Scientist: The target is an EthD domain-containing protein from Aspergillaceae: MPFKLLLFVSRLPHISPEAFKSQYEEHITLVKRLAGDTFPLLHKRTYLARTTVDIPPEGATSRNANTPATVLMGQQSDYDYDVIAEITFADQEGFAAFRQKVSAPDAPEAAAELHAHEAKFMDAEKFGIVVVGDVLETKR

The starting nanobody, numbered sequentially along its chain, is: EVQLVESGGGLVQAGESLRLSCAASGSIRSFFEIGWYRQPPGKQREGVAAIGLWGYATYAESVKGRFAISKANAKNTVYLQMNSLRPEDTAVYYCKVVKGTEEYWGQGTQVTVSS

Modelled complex:
Amino acid sequence: MPFKLLLFVSRLPHISPEAFKSQYEEHITLVKRLAGDTFPLLHKRTYLARTTVDIPPEGATSRNANTPATVLMGQQSDYDYDVIAEITFADQEGFAAFRQKVSAPDAPEAAAELHAHEAKFMDAEKFGIVVVGDVLETKR
Amino acid sequence: EVQLVESGGGLVQAGESLRLSCAASGSIRSFFEIGWYRQPPGKQREGVAAIGLWGYATYAESVKGRFAISKANAKNTVYLQMNSLRPEDTAVYYCKVVKGTEEYWGQGTQVTVSS
Repeated sequence: MPFKLLLFVSRLPHISPEAFKSQYEEHITLVKRLAGDTFPLLHKRTYLARTTVDIPPEGATSRNANTPATVLMGQQSDYDYDVIAEITFADQEGFAAFRQKVSAPDAPEAAAELHAHEAKFMDAEKFGIVVVGDVLETKR
Repeated sequence: EVQLVESGGGLVQAGESLRLSCAASGSIRSFFEIGWYRQPPGKQREGVAAIGLWGYATYAESVKGRFAISKANAKNTVYLQMNSLRPEDTAVYYCKVVKGTEEYWGQGTQVTVSS
């Protein structure tokens, strides 16, 4: 059975949404190089649409005071993350092999390189990761 | 700056268990890596166990099935449960965290396993 994850990633407060996207896309290239054959079958990034404004909308967080999401229903604070990444492995064993390839203690140099890059753009305080259950689709 | 203090080391006989603790001076929720390293007598420091951003623990092959790393975010504390100890597990055990680009290390706690 496929093993899927959703990652909720927020940018560091002092960088722009554009700089974050550039850094995260570069980061995926780095992950792919370091993981080699253990890289996930799919790594899909879905970025929230944001605009630049002079006056913060009601409910805006300090990070996104001048870069609100385009919220059609809900509150600005509900959409403080910048990207949702959907990651698919063939199974849990594939995910375990990936972790061994890019994590301490087995891969300390790869882990250090990844951490150094993550520190440039990613807010670890706001990082979320969750296992996906069923994926069901209806098409027209 | 993060300060780390290890405790729980000591002298035990082979086959016994120990639980190491590492108290952090700040929140451990957002570290890129939190883990345990050890330095055996006359050898270089080596990794034992870690928890990264992926949320699952990873272990050195020599300790798999015997050691378990865990963390208590509310207490800002990391643990290493060490079971079925062997003389080759004798080492100074260090707690390590990675926050941003910085590594922080504890002063270490001695574990000695006698035959």

Colleague: All structures and effects on binding here are computed rather than measured.

Scientist: What does Y56→L do in the binder's CDR2? The tyrosine lies against target F95 and R99.

Colleague: It is predicted to improve binding and becomes the parent. Leucine keeps both contacts, suggesting the ring is dispensable. Binder L53, W54 and T58 gain contacts, while R29 and S30 lose hydrogen bonds to target E125.

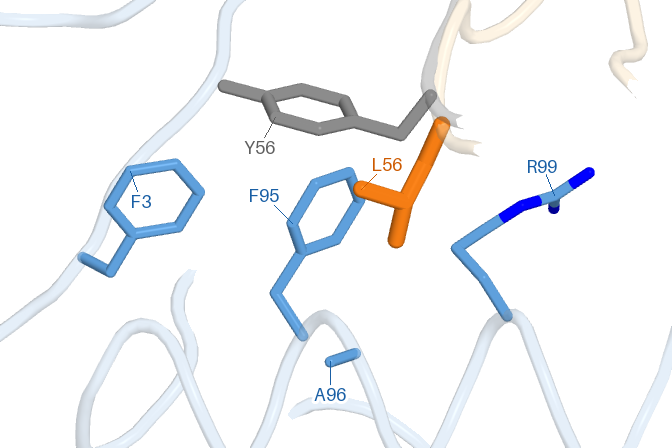
Y56→L near target F95 and R99, with the old side chain gray, the new orange and the target blue. Here and below, any dashes link polar atoms that lie close in one sampled model; the discussion ignores those that don't recur across predictions.

Scientist: And L56→E/Y59→V/G100→F? L56 meets target F95 and R99, Y59's backbone hydrogen-bonds to target Q100, and G100 grazes target A119.

Colleague: It scores far below the parent, with no reliable placement. A charge beside F95 may be costly, but the substitutions cannot be separated.

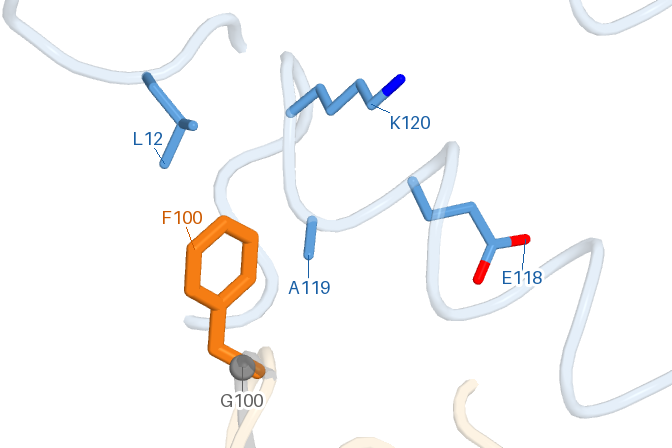
G100→F overlaid on the parent's pose, near target L12 and A119.

Scientist: What about A57→P/T58→V/T101→D? T58 touches target R99 and Q100 and hydrogen-bonds to S103's backbone; the other two make little contact.

Colleague: The predicted effect is positive, and all three carry forward. V58 trades the hydrogen bond for packing across target R99, Q100, S103 and P105, while P57 and D101 stay peripheral. Broader nonpolar contact may help, though valine's share is unknown.

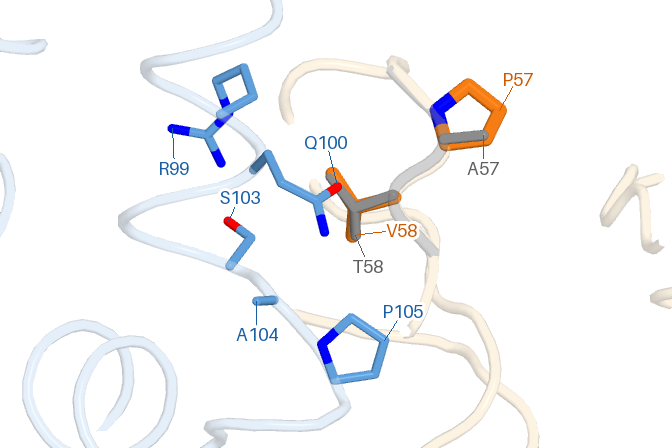
T58→V and A57→P beside target R99, Q100, S103 and P105.

Scientist: In CDR1, E33 rests against target H115 and hydrogen-bonds to it. What does E33→F do?

Colleague: It is predicted to impair binding. Phenylalanine finds no stable contact, so the histidine probably favors a polar partner here.

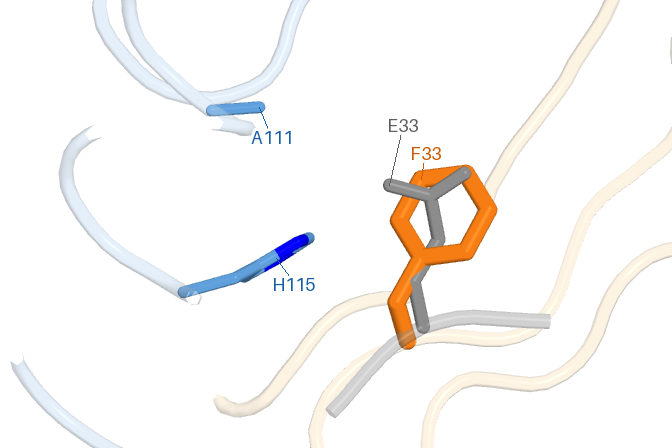
E33→F near target A111 and H115.

Scientist: And L53→F/Y59→Q/D101→Y? L53 contacts target A124 and F127, Y59 has its backbone bond to target Q100, and D101 brushes target A119.

Colleague: Predicted binding is greatly diminished, and no dependable pose emerges. Phenylalanine might crowd leucine's niche, but either other substitution could be responsible.

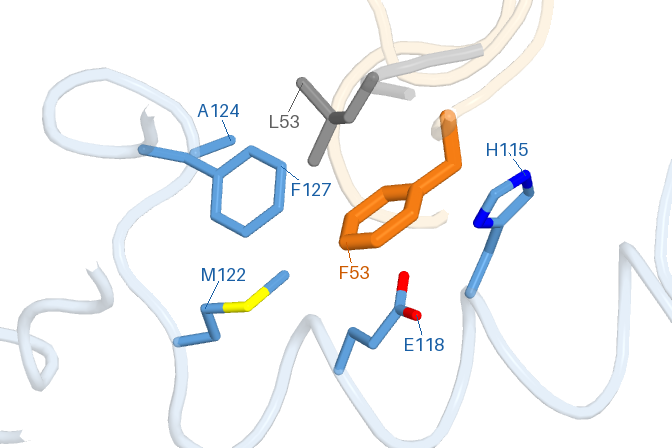
L53→F among target M122, A124 and F127.

Scientist: What about G100→Q in CDR3, where glycine just reaches target A119?

Colleague: It scores about level with the parent, which is retained. Glutamine only skims target L12, A119, M122 and A124, apparently too lightly to matter.

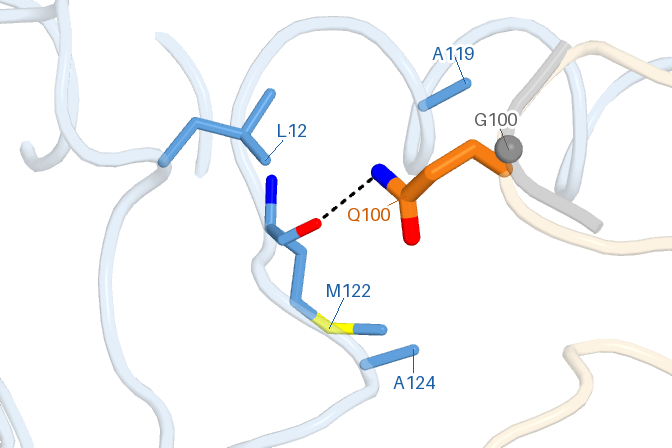
G100→Q near target L12, A119, M122 and A124.

Scientist: And S30→F/F32→H/G100→R? S30 touches target A124 and E125, F32 spans target H115, E118, A119 and A124, and G100 grazes A119.

Colleague: The variant scores below the parent. F30 keeps only E125, H32 keeps only H115 and A124, and R100 remains marginal. The smaller, more polar ring at 32 may cover the target helix less well.

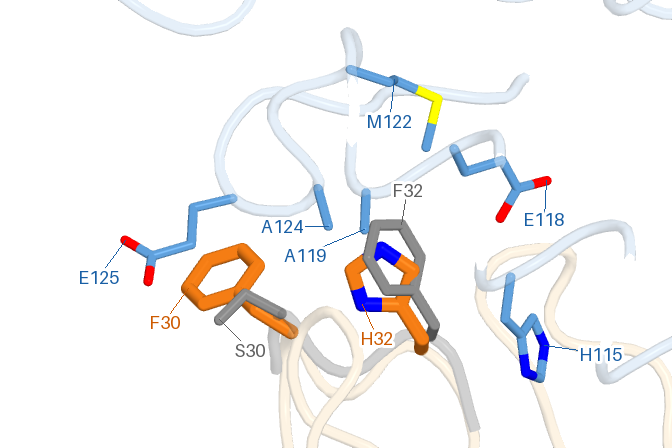
F32→H and S30→F beside target H115, E118, A124 and E125.

Scientist: What happens with S30→A/L53→A? Both residues contact target A124, with S30 also on target E125 and L53 on F127.

Colleague: The predicted effect is strongly negative. A30 hardly reaches its partners, A53 retains only F127, and binder F32 loses target H115, E118 and A119. Leucine's bulk may help seat neighboring residues, though the serine change could contribute.

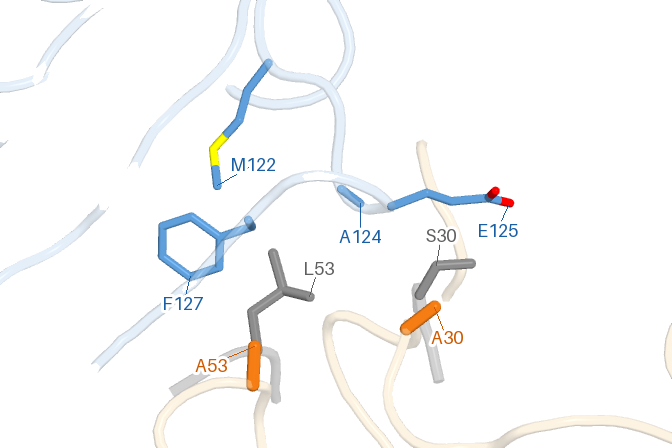
L53→A and S30→A near target A124, E125 and F127.

Scientist: And I28→L/E103→D, in CDR1 and CDR3? Neither original residue consistently touches the target.

Colleague: The pair is predicted to boost binding and joins the parent. Neither new residue makes steady contact either. Binder L53 exchanges target A124 for M122, and binder S30 loses its packing, but these shifts don't clearly explain the gain.

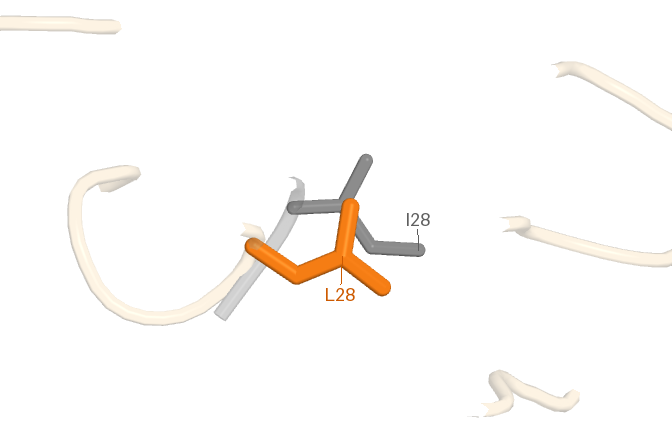
I28→L, with no target residue close enough to draw.

Scientist: What about F31→M/F32→I/L56→R? F31 brushes target A124, F32 covers the patch around target H115, and L56 meets target F95 and R99.

Colleague: It scores far below the parent and cannot be placed confidently. Losing the ring at 32 and putting a positive charge beside R99 are both plausible causes.

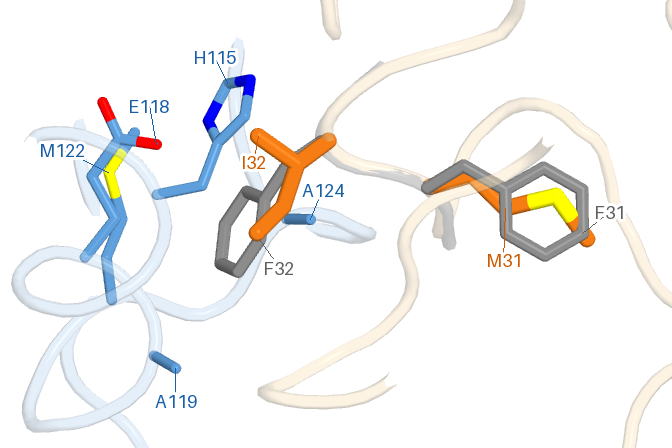
F32→I and F31→M overlaid on the parent's pose, near target H115 and A124.

Scientist: And G100→P? The glycine now lightly touches target H115 and A119.

Colleague: It is predicted to diminish binding. Proline grazes target A119 and A124, while binder R29 loses a hydrogen bond to target E125, and framework A60 and E61 release target D106. Since glutamine is tolerated, proline's rigid backbone may be the problem.

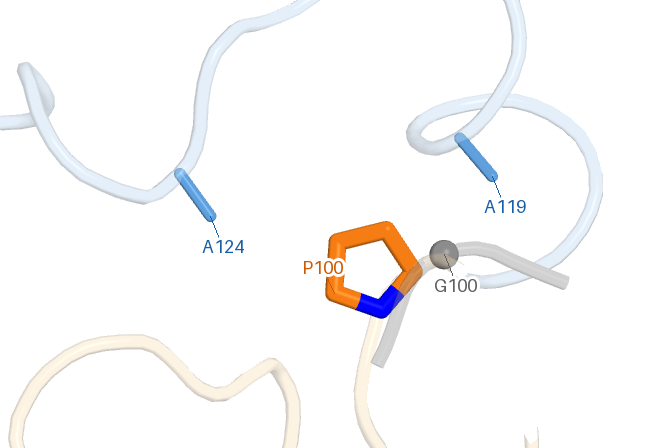
G100→P near target A119 and A124.

Scientist: What does F32→N do alone, given the ring's contacts with target H115, E118, A119 and A124?

Colleague: The predicted effect is negative. Asparagine only brushes H115, E118 and A124, suggesting this patch needs a broad nonpolar face.

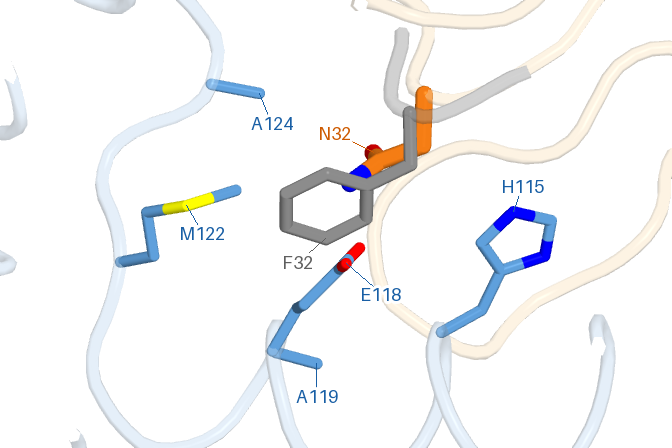
F32→N beside target H115, E118, A119 and A124.

Scientist: And F31→I/F32→H/L53→N? F31 skims target A124, F32 covers that same patch, and L53 sits against target M122 and F127.

Colleague: It is predicted to impair binding severely. I31 makes no stable contact. H32 and N53 hydrogen-bond to target H115 and E118 respectively, but binder E33 loses H115. The new polar bonds apparently cannot replace what is lost.

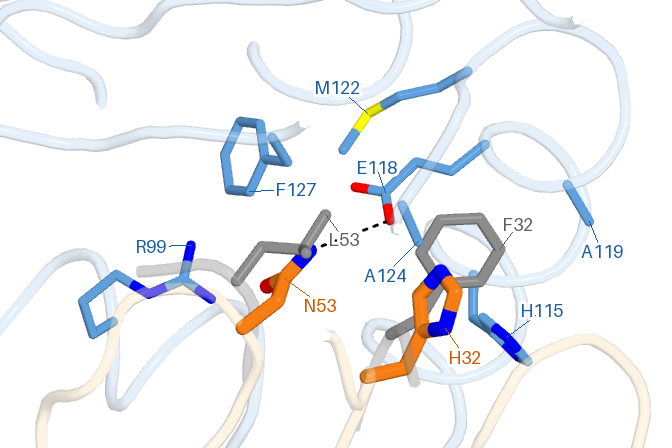
F32→H and L53→N among target H115, E118, M122 and F127.

Scientist: Binder R29 hydrogen-bonds to the backbone of target E125 and F127. What about R29→N?

Colleague: Predicted binding is essentially unchanged, so the parent stays. Asparagine merely grazes target A124 and E125. New packing of binder S30 against target E125, and F32 against target M122, may compensate.

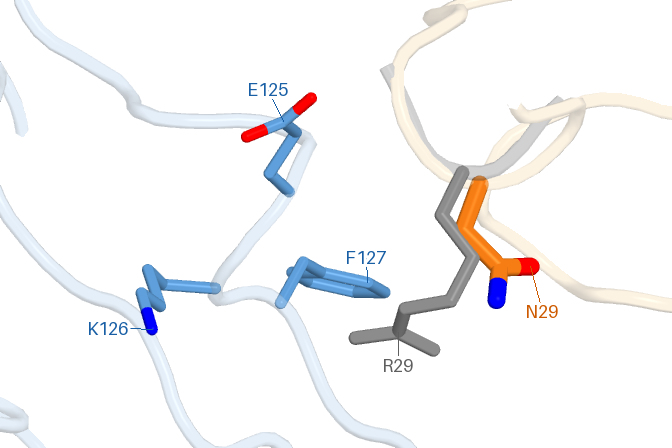
R29→N near target E125, K126 and F127.

Scientist: And F31→L, where the ring scarcely reaches target A124?

Colleague: It scores below the parent. Leucine has no lasting contact. Binder S30 and F32 gain hydrogen bonds, but R29 and E33 lose bonds to target E125 and H115. The ring may help shape CDR1.

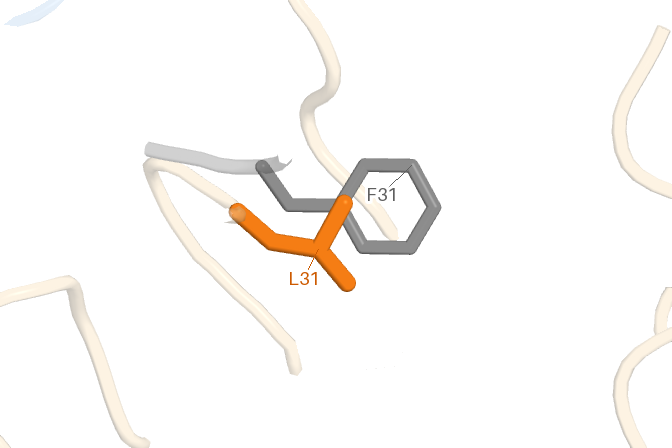
F31→L, with no target residue near enough to show.

Scientist: What about F32→P/V58→I? F32 spans the target's H115 patch, and V58 rests on target R99, S103 and P105.

Colleague: It is predicted to diminish binding sharply. Isoleucine keeps valine's partners and adds target Q100, whereas proline retains only target A124. That makes position 32 the likelier cause.

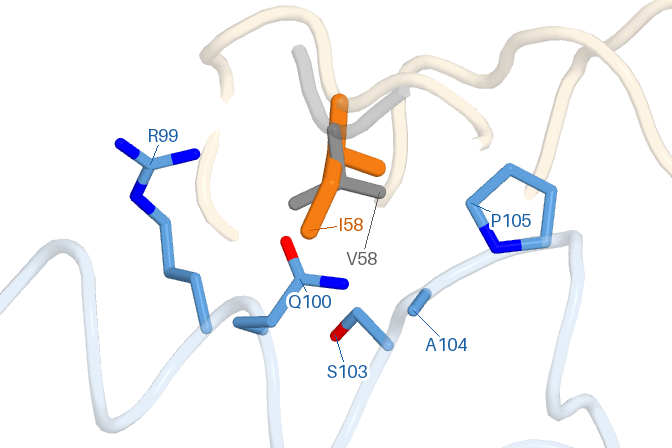
V58→I beside target R99, Q100, S103 and P105.

Scientist: And R29→K/Y59→V/V98→H? R29 bonds to target E125 and F127, Y59's backbone bonds to target Q100, and V98 touches target H115.

Colleague: The variant scores far below the parent. Lysine loses those hydrogen bonds, while V59 and H98 keep their contacts. Since asparagine at 29 loses the same bonds harmlessly, the contacts don't explain this drop.

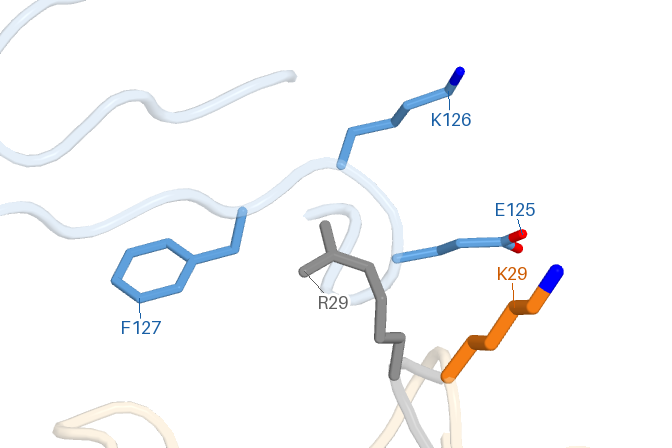
R29→K near target E125, K126 and F127.

Scientist: Which design is best overall?

Colleague: The one carrying I28→L/Y56→L/A57→P/T58→V/T101→D/E103→D, which scores far above the start and has a confidently predicted interface: EVQLVESGGGLVQAGESLRLSCAASGSLRSFFEIGWYRQPPGKQREGVAAIGLWGLPVYAESVKGRFAISKANAKNTVYLQMNSLRPEDTAVYYCKVVKGDEDYWGQGTQVTVSS

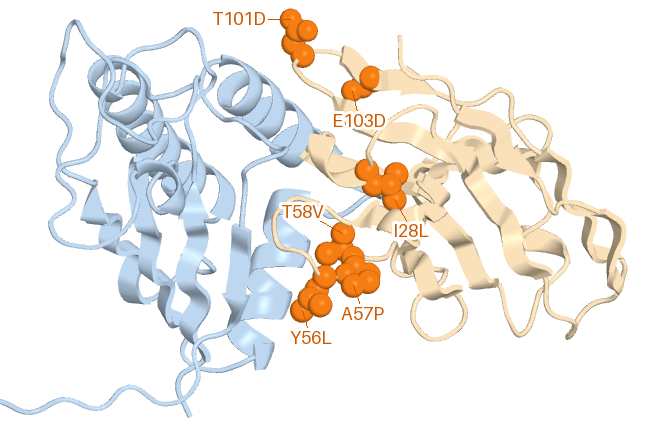
The final complex, with the target pale blue, the binder pale orange and substituted side chains as orange spheres.

Scientist: So what does this target want from a binder?

Colleague: The predictions favor a nonpolar CDR2. Binder W54, never varied, nestles among target L5, L7, I87, F95, F98, R99 and I129. Around it, leucine at 53 meets target M122 and F127, leucine at 56 meets F95 and R99, and valine at 58 reaches S103 and P105. The backbones of binder Y59 and E61 hydrogen-bond to target Q100 and D106.

In CDR1, they favor phenylalanines at 31 and 32, and glutamate at 33 to bond with target H115, which binder V98 also touches. Binder positions 29 and 100 tolerate asparagine and glutamine respectively. The predictions argue against smaller or polar residues at 32, phenylalanine at 33 and proline at 100. Replacing L53 or Y59 also looks risky, though that evidence comes only from combined substitutions.